The starting design is a nanobody (VHH) set against a bacterial transcobalamin-like C-terminal domain-containing protein, with all three CDR loops and part of its framework in contact. Nothing here was measured experimentally: both structures and binding effects are computational predictions.

Target sequence: MDLVTVQITGGPSTSVAWTQGMNVQQAMELAYVAINNSQQFTYALQYYGSYGYLVMMINETYDSFFSSSAPYWYWELLVNGQPSSLGIDSEILNPGDEVTFQFSQYSANLHSKSSLQVKFDNQLKRD

Starting nanobody: QVQLQESGGGLVQAGGSLRLSCAASGNISSIYATGWYRQAPGKEREFVAAIIIFDRTEYADSVKGRFTISRDNAKNTVYLQMNSLKPEDTAVYYCASHNPYYWGQGTQVTVSS

A model of the two together, with the target as the first chain:
């Protein structure tokens, strides 16, 4: 059976069945069902029209794009460890792909990057 | 992948203006951030300006009040309007997308005294 892995940095990791033409959004939906525990994995999407869907929240940690100032924090999508430039509804997966969401800082300092480890018990808050 | 192409560089006298363009193509989610960076010969590349989701902007202190970043979503293009140019603004200007992971090839800006 062909699989893809959906993982949250600092959180759950699960493998779901891959099907031809599957995108990241569909893999997240299957991961939600497979984990079957909203305290361990739940998420919210924001629709941006022609940009598609972006993840605005995982486990009560919200992106900070509505903040009035930097630094901005967001749910970064990586596929096989590489940042994706696509919305979750456009990123098509291959068998064995590893989908990762990490809570990352947008940084004007070119060589400085940060991420937060999200806990799934609602005790962590973003900065 | 995002493909970025800068244009609009050139030679200008001090006090003059230029407008740089960064056109993005391919499958695109540049909604996160697009920024301008510059590198003078023998110096490290430095941040100039960024525009992020909902047109929020950030500027390096050295360019605040002189440079304006903007976006035209219909053209999938980000602009850097550079006014009151100084010789110390002389550099290769790069646009970069995401955080930043994707870079253009650069465009030369030369400000003569």
């Amino acid at each position: 059976m062909d699989l893809v892995t959906v993982q949250i940095t600092g959180g759950p990791s699960t493998s779901v069945a891959w099907t031809q033409g599957m995108n990241v959004q569909q893999a997240m939906e299957l991961a939600y069902v497979a984990i079957n525990n909203s305290q361990q994995f739940t998420y919210a999407l924001q629709y941006y029209g022609s940009y598609g869907y972006l993840v605005m929240m995982i486990n009560e940690t919200y992106d900070s794009f509505f903040s009035s100032s930097a630094p901005y924090w967001y749910w970064e999508l990586l596929v096989n460890g590489q940042p994706s430039s696509l919305g979750i509804d456009s990123e098509i997966l291959n068998p064995g792909d590893e989908v990762t969401f990490q809570f990352s800082q947008y940084s004007a300092n070119l060589h400085s990057k940060s991420s937060l480890q999200v806990k799934f018990d609602n005790q962590l808050k973003r900065d | 992948q995002v493909q970025l192409q800068e244009s609009g560089g050139g030679l200008v006298q001090a006090g003059g203006s230029l407008r740089l363009s960064c056109a993005a193509s391919g499958n695109i989610s540049s909604i996160y951030a697009t920024g301008w960076y510059r590198q003078a010969p023998g110096k490290e590349r430095e941040f100039v300006a960024a525009i992020i989701i909902f047109d929020r902007t950030e500027y390096a202190d050295s360019v605040k009040g002189r440079f304006t970043i903007s976006r035209d979503n219909a053209k999938n293009t980000v602009y850097l309007q550079m006014n009151s140019l100084k010789p110390e603004d002389t550099a290769v200007y790069y646009c970069a997308s995401h955080n930043p992971y994707y870079w253009g090839q650069g465009t030369q800006v030369t400000v003569s005294s």

Numbering runs sequentially along each chain, not by an antibody scheme. In the binder's CDR1, I31 lies against target Y48, and Y32 against target L54 and Y74. CDR2 sets I52, I53 and F54 among the target aromatics Y48, F65, F66 and Y72, while R56 hydrogen-bonds to the target backbone from F65 to S67. In CDR3, N99 bonds to target Y74 and the backbone of Q105 and S107. Framework residues Y37, R45 and W103 gather around target L110.

As a result of N27M/Y102S, predicted affinity toward the target falls. Binder N27 starts out against target L86, while Y102 rests on target S85 and bonds to the backbone of P83. The variant has no reliable pose, so its new contacts are unknown. Serine may be too short to replace the tyrosine, but the two mutations are not separated. The starting sequence remains the working design.

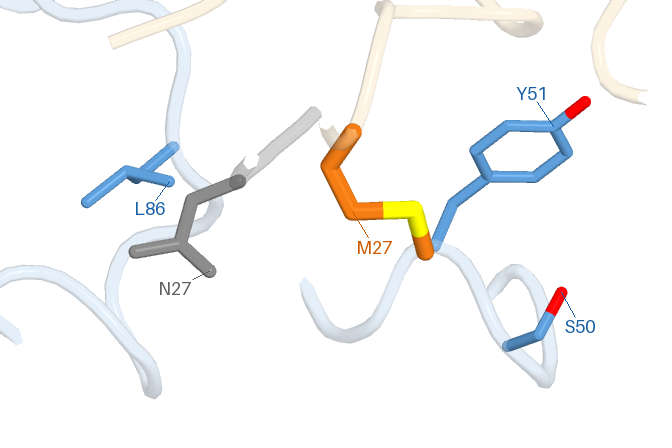
N27M is shown near target S50, Y51 and L86, with the old side chain gray, the new one orange and target residues blue. Throughout, dashed lines are the polar contacts of just the one model drawn; some don't hold up in repeat predictions, and the text doesn't count them.

Predicted affinity for the Y32F/I52T/N99S/Y101S variant goes down sharply, and the model cannot place it with confidence. Three side chains shrink: I52, which touches target Y72; N99, with its hydrogen bonds around target Y106; and Y101, which bonds to target E76. Lost reach at several sites is a plausible cause. None of the mutations is kept.

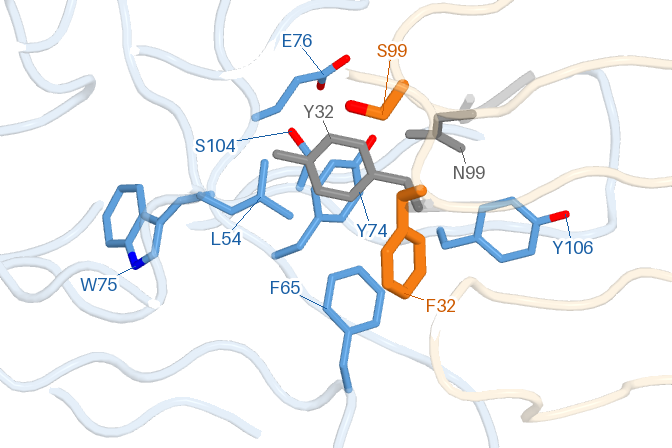
N99S and Y32F are shown with target L54, F65, Y74 and Y106.

The computed effect of I53L/F54H on binding, judged against the working design, is an improvement. Binder L53 meets target Y48 and F65 just as isoleucine does. H54 retains the phenylalanine's contacts with target Y48 and F66 and adds a hydrogen bond to Y48. A ring with polar nitrogens may suit a neighboring tyrosine, though histidine cannot be credited alone. Elsewhere, binder I28 gains contact with target Y51, S85 and L86, and R56 stops packing against target F66. Both mutations are carried forward.

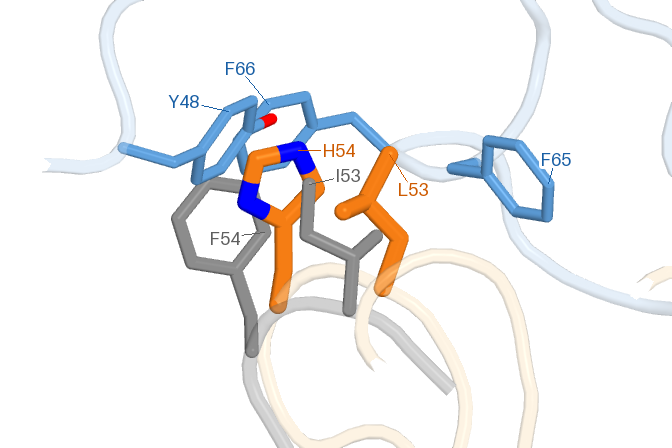
F54H and I53L are shown with target Y48, F65 and F66.

In the presence of S29G/Y101F, modelled binding appears greatly diminished, with no dependable placement. In the working design, S29 touches target S85, and Y101 lies against target P83 and bonds to E76. Phenylalanine lacks the hydroxyl for that bond, and glycine may loosen CDR1. Either could contribute, and the pair is dropped.

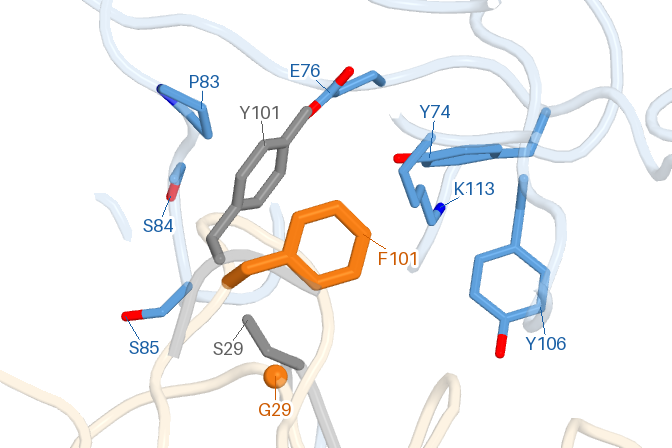
Y101F and S29G are shown with target E76, P83, S84 and S85.

With I31W/H54V, the binder is predicted to hold the target far less firmly. Binder I31 sits against target Y48 and Y51, where tryptophan may be too bulky. Valine at 54 gives up both the ring and the hydrogen bond to target Y48. No trustworthy pose is available to distinguish these explanations, and the working design stands.

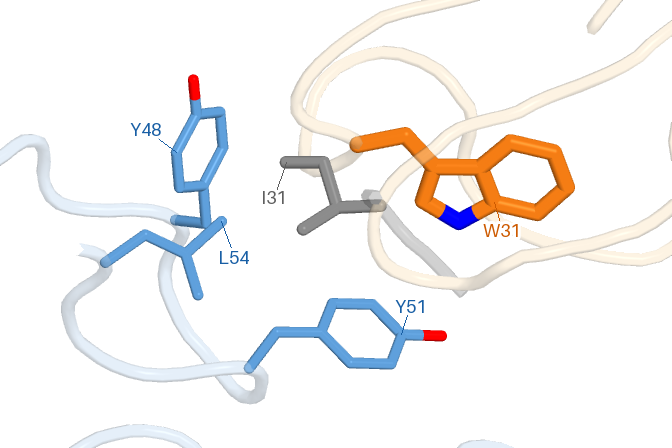
I31W is shown with target Y48, Y51 and L54.

In this model, I31Q/Y32F/R56Q/Y101Q appears to leave the binder much worse at binding the target, and its position is unresolved. Polar glutamines replace I31, beside target Y48 and Y51, and Y101, beside target E76 and P83. Another replaces R56, which at this stage bonds to the backbone of target F66, S67 and S68. Glutamine probably cannot match arginine's reach and spread of hydrogen-bond donors. The set is discarded.

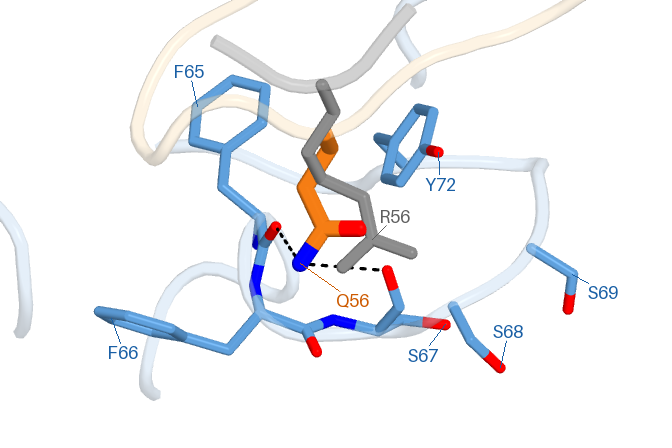
R56Q is shown with target F65 through S69 and Y72.

As a result of L53T/Y102V, a great deal of predicted affinity is lost, and the variant cannot be positioned reliably. Binder L53 lies against the rings of target Y48 and F65, which a small, polar threonine would probably cover poorly. Valine at 102 may also fall short of target S85, which the tyrosine touches. Neither mutation is kept.

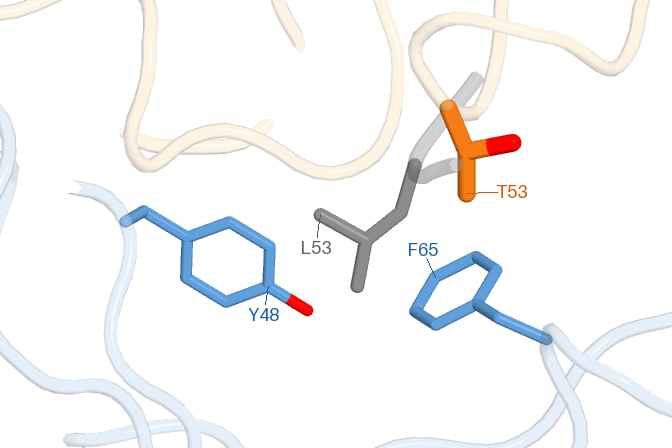
L53T is shown with target Y48 and F65.

Predicted affinity for the Y32F/A33L/I52L/L53I variant goes up. Binder F32 keeps the tyrosine's contacts with target L54, F65 and Y74, suggesting that the hydroxyl is dispensable and that Y32F need not explain the earlier losses. Where A33 touches only target Y106, L33 also reaches F65 and Y74. Binder L52 stays on target Y72 and Y106, and I53 adds target Y51 and L54 to Y48 and F65.

Target Y51 also picks up contact with binder S30 and hydrogen bonds from R71 and the I31 backbone, although binder I28 and I31 lose some packing. Fuller hydrophobic coverage of the aromatic surface is a reasonable reading of the joint effect. All four mutations enter the working design.

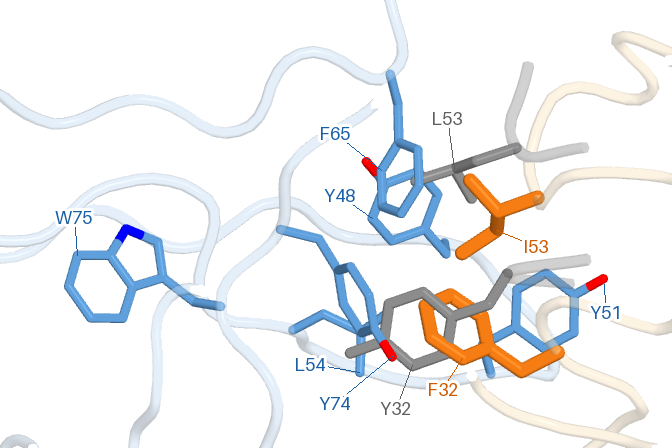
Y32F and L53I are shown with target Y48, Y51, L54, F65 and Y74.

The computed effect of S29R/F32L/E58D/N99G on binding is a large reduction from the working design, with no credible pose. Glycine removes the N99 side chain from its place against target Y74 and Y106, along with its bonds to the Q105 and S107 backbone. Leucine at 32 takes a ring away from target L54, F65 and Y74, and aspartate at 58 may not reach target Y72. Arginine adds bulk near target Y51 and L86. Any of these could matter, and all are dropped.

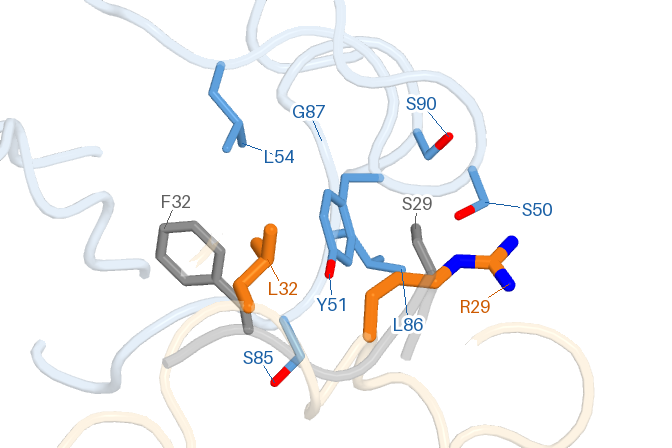
S29R and F32L are shown with target Y51, L54, S85 and L86.

In the presence of N27S/S30K/I53L/Y101F, modelled binding appears much weaker, and the new contacts cannot be determined. Binder S30 sits against target S50 and Y51, where a long, charged lysine may fit badly. N27 touches target L86, and Y101 now only rests on target P83, so losing its hydroxyl has no obvious cost. Leucine at 53 has already been accommodated, making it a less likely cause. The working design is unchanged.

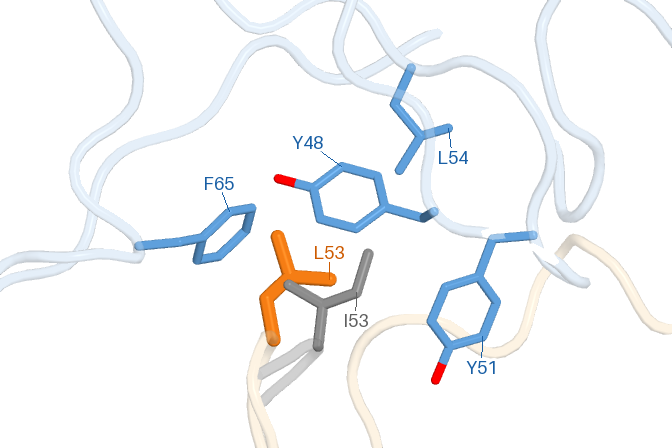
I53L is shown with target Y48, Y51, L54 and F65.

With I28N/L33W/G35W/H54W, the binder is expected to hold the target far more loosely. Binder L33 already meets target F65, Y74 and Y106, G35 grazes target Y106, and H54 lies against target F65 and F66. Three tryptophans probably overfill these spaces, although the pose is too uncertain to show a clash. Asparagine also puts a polar group where I28 touches target S85. The variant is set aside.

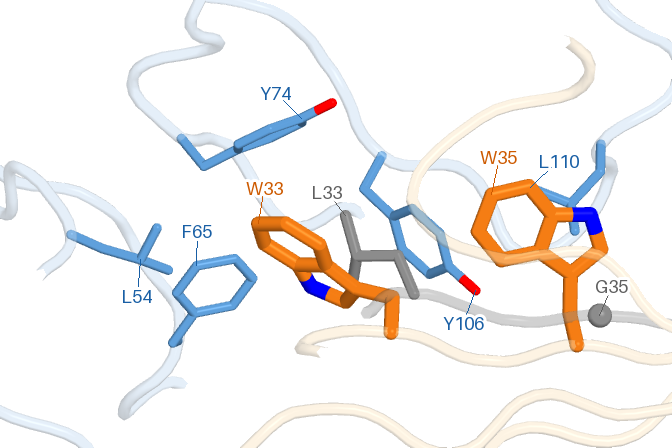
L33W and G35W are shown with target F65, Y74, Y106 and L110.

In this model, I53L/E58Q appears to leave the binder better at binding the target. Binder L53 keeps the isoleucine's contacts with target Y48, Y51, L54 and F65. Q58 gives up the glutamate's hydrogen bond and packing with target Y72 and touches A70 instead. Meanwhile, binder Y37 gains a hydrogen bond to target Y106, and R56 settles against target F65 and bonds to its backbone, while CDR1 loses some contact with target Y51 and S85. Removing the charge may let the neighboring residues seat better, but the leucine could equally contribute. Both mutations are carried forward.

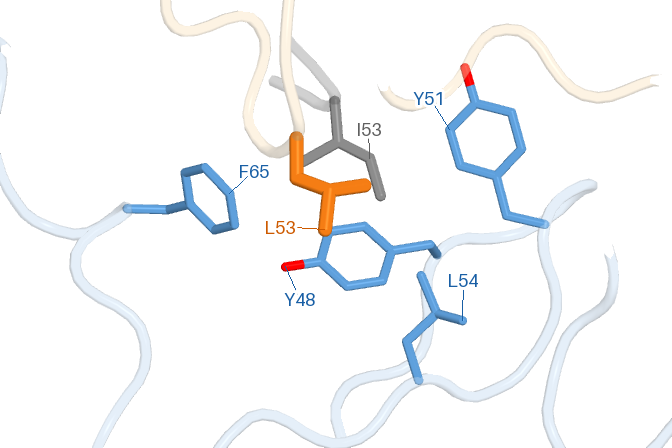
I53L is shown among target Y48, Y51, L54 and F65.

As a result of F32M/A50I/H98Y/N99L, predicted affinity drops steeply, and no convincing pose emerges. Binder H98 lies along target P83 to S85 and bonds to the S84 backbone, while N99 bonds to the backbone of target Q105 and S107. Leucine cannot supply those side-chain bonds, and tyrosine may be too long for histidine's place. Isoleucine at 50 could crowd target Y106, and methionine removes the ring beside target Y51 and L54. None is kept.

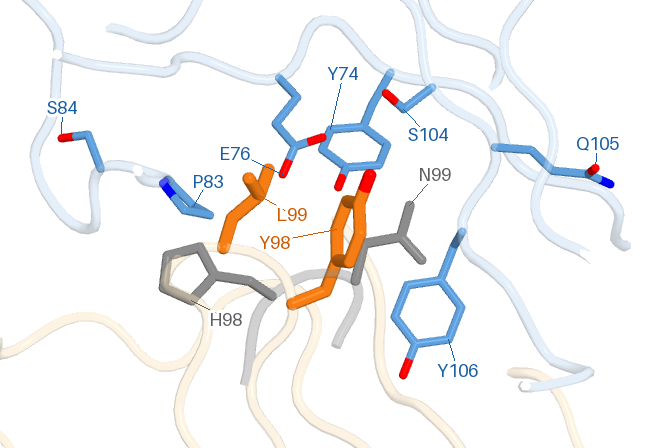
N99L and H98Y are shown with target Y74, P83, S84, Q105 and Y106.

Predicted affinity for the T34S/L52N variant falls far below the working design, with its placement uncertain. Binder T34 only brushes target Y106, whereas L52 sits among target F65, Y72 and Y106. A polar amide in that aromatic cluster seems the likelier problem, though serine could affect the shape of CDR1. The pair is dropped.

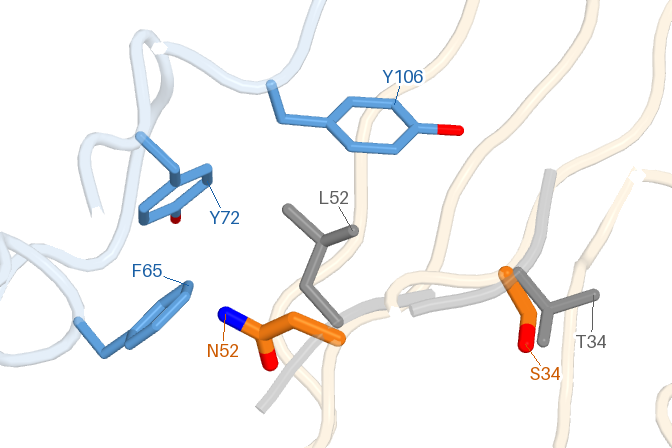
L52N and T34S are shown with target F65, Y72 and Y106.

The modelled effect of S29R/S30A/L53I/H98I on binding is a reduction. Where S29 only grazes target S85, R29 reaches target S50 and Y51 and bonds to the S50 backbone. A30 and I53 keep the contacts of the residues they replace. I98 still touches target S85 but loses P83 and S84, including the backbone hydrogen bond. Elsewhere, binder L33 and H54 gain packing while R56 and N73 lose some. The loss at 98 may outweigh the arginine's additions, and the working design stands.

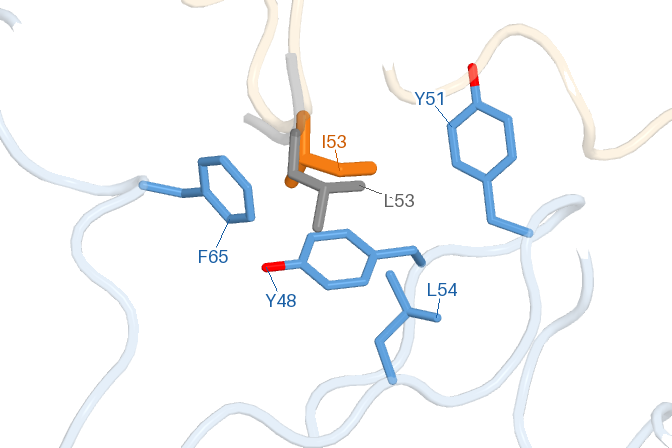
L53I is shown with target Y48, Y51, L54 and F65.

In the presence of I28L/L53F, computed binding appears severely diminished, and the model offers no firm placement. Binder I28 has no lasting contact with the target, while L53 is surrounded by target Y48, Y51, L54 and F65. A rigid phenyl ring may be too large for that pocket, although an indirect effect from position 28 cannot be excluded. Both mutations are discarded.

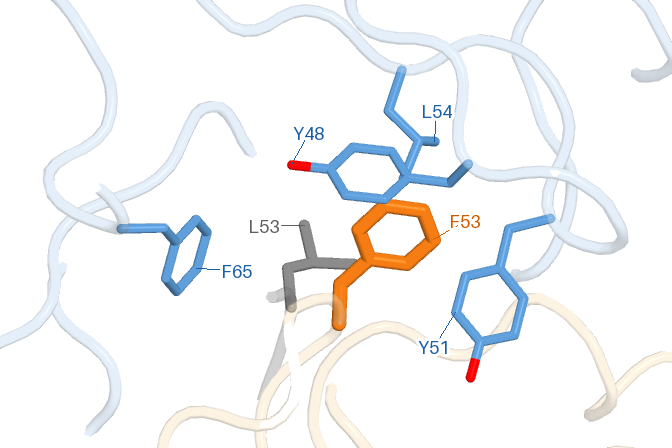
L53F is shown with target Y48, Y51, L54 and F65.

With H98T/Y102P, the binder is predicted to hold the target much less firmly, and its pose is unreliable. Threonine is probably too short to reproduce the contacts of H98 along target P83 to S85. Binder Y102 only skims target Q82, P83 and S85, so any harm from proline may come through distortion of CDR3. The working design is retained.

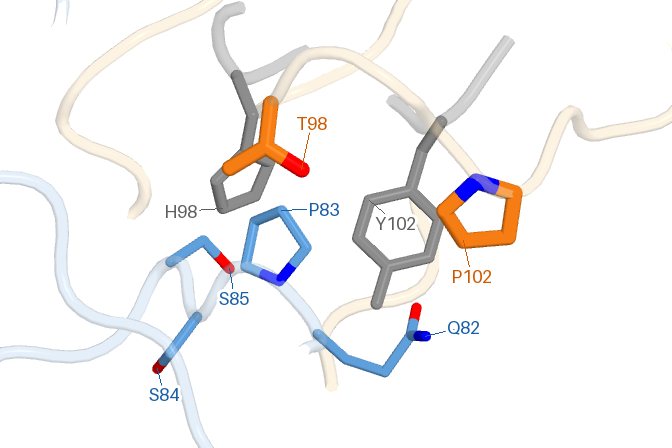
H98T and Y102P are shown with target Q82 through S85.

In this model, I28P/L53I appears to leave the binder worse at binding the target. Binder P28 brushes target S85 and L86, where isoleucine makes no stable contact. I53 keeps target Y48 and F65 but loses Y51 and L54. Isoleucine reaches both in other variants, so the proline may be shifting how the loops sit. Neither mutation is kept.

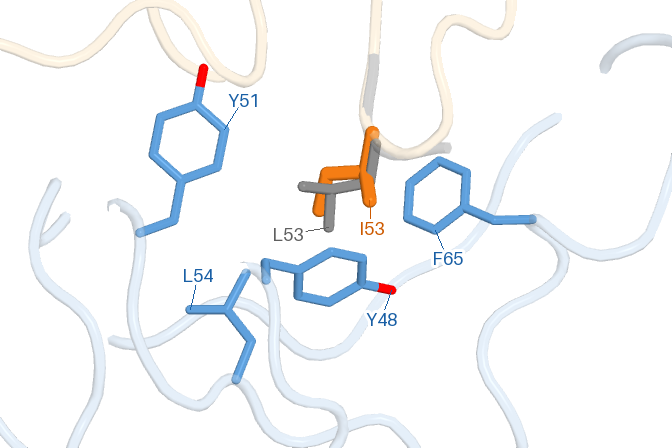
L53I is shown beside target Y48, Y51, L54 and F65.

The best design overall is the one produced by I53L/E58Q, which differs from the start by Y32F/A33L/I52L/I53L/F54H/E58Q. It is predicted to bind far better than the starting nanobody, with moderate confidence in the modelled interface.

Final nanobody: QVQLQESGGGLVQAGGSLRLSCAASGNISSIFLTGWYRQAPGKEREFVAAILLHDRTQYADSVKGRFTISRDNAKNTVYLQMNSLKPEDTAVYYCASHNPYYWGQGTQVTVSS

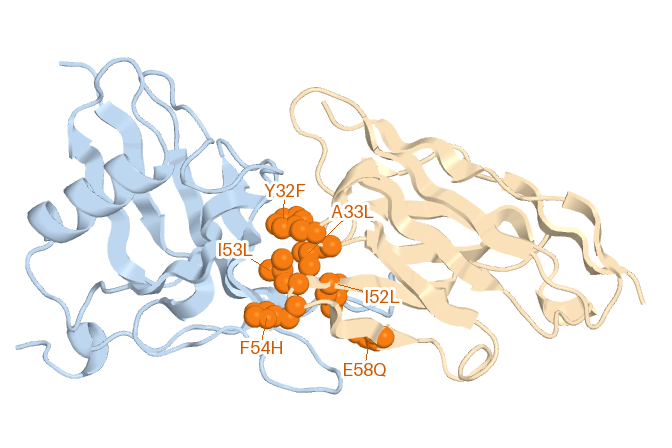
The final complex is shown with the target pale blue, the binder pale orange and the side chains that differ from the start as orange spheres.

The predictions favor medium-sized hydrophobic side chains over this target's aromatic surface: leucine at binder 33 against target Y74, leucine at 52 among target F65, Y72 and Y106, and leucine or isoleucine at 53 among target Y48, Y51, L54 and F65, with an aromatic ring at binder 32. Around them, they favor polar residues able to hydrogen-bond: binder H54 to target Y48, R56 to the target backbone at F65 to S67, H98 to that of S84, and N99 to that of Q105 and S107. Neutral glutamine is accommodated at binder 58, and the framework covers target L110 and bonds to Y51 and Y106.

The predictions disfavor variants with polar residues at binder 52 or 53, phenylalanine at 53, tryptophans at 31, 33, 35 or 54, prolines at 28 or 102, or replacements for R56, H98 or N99. Every variant changes several residues, so these preferences for individual positions remain inferences.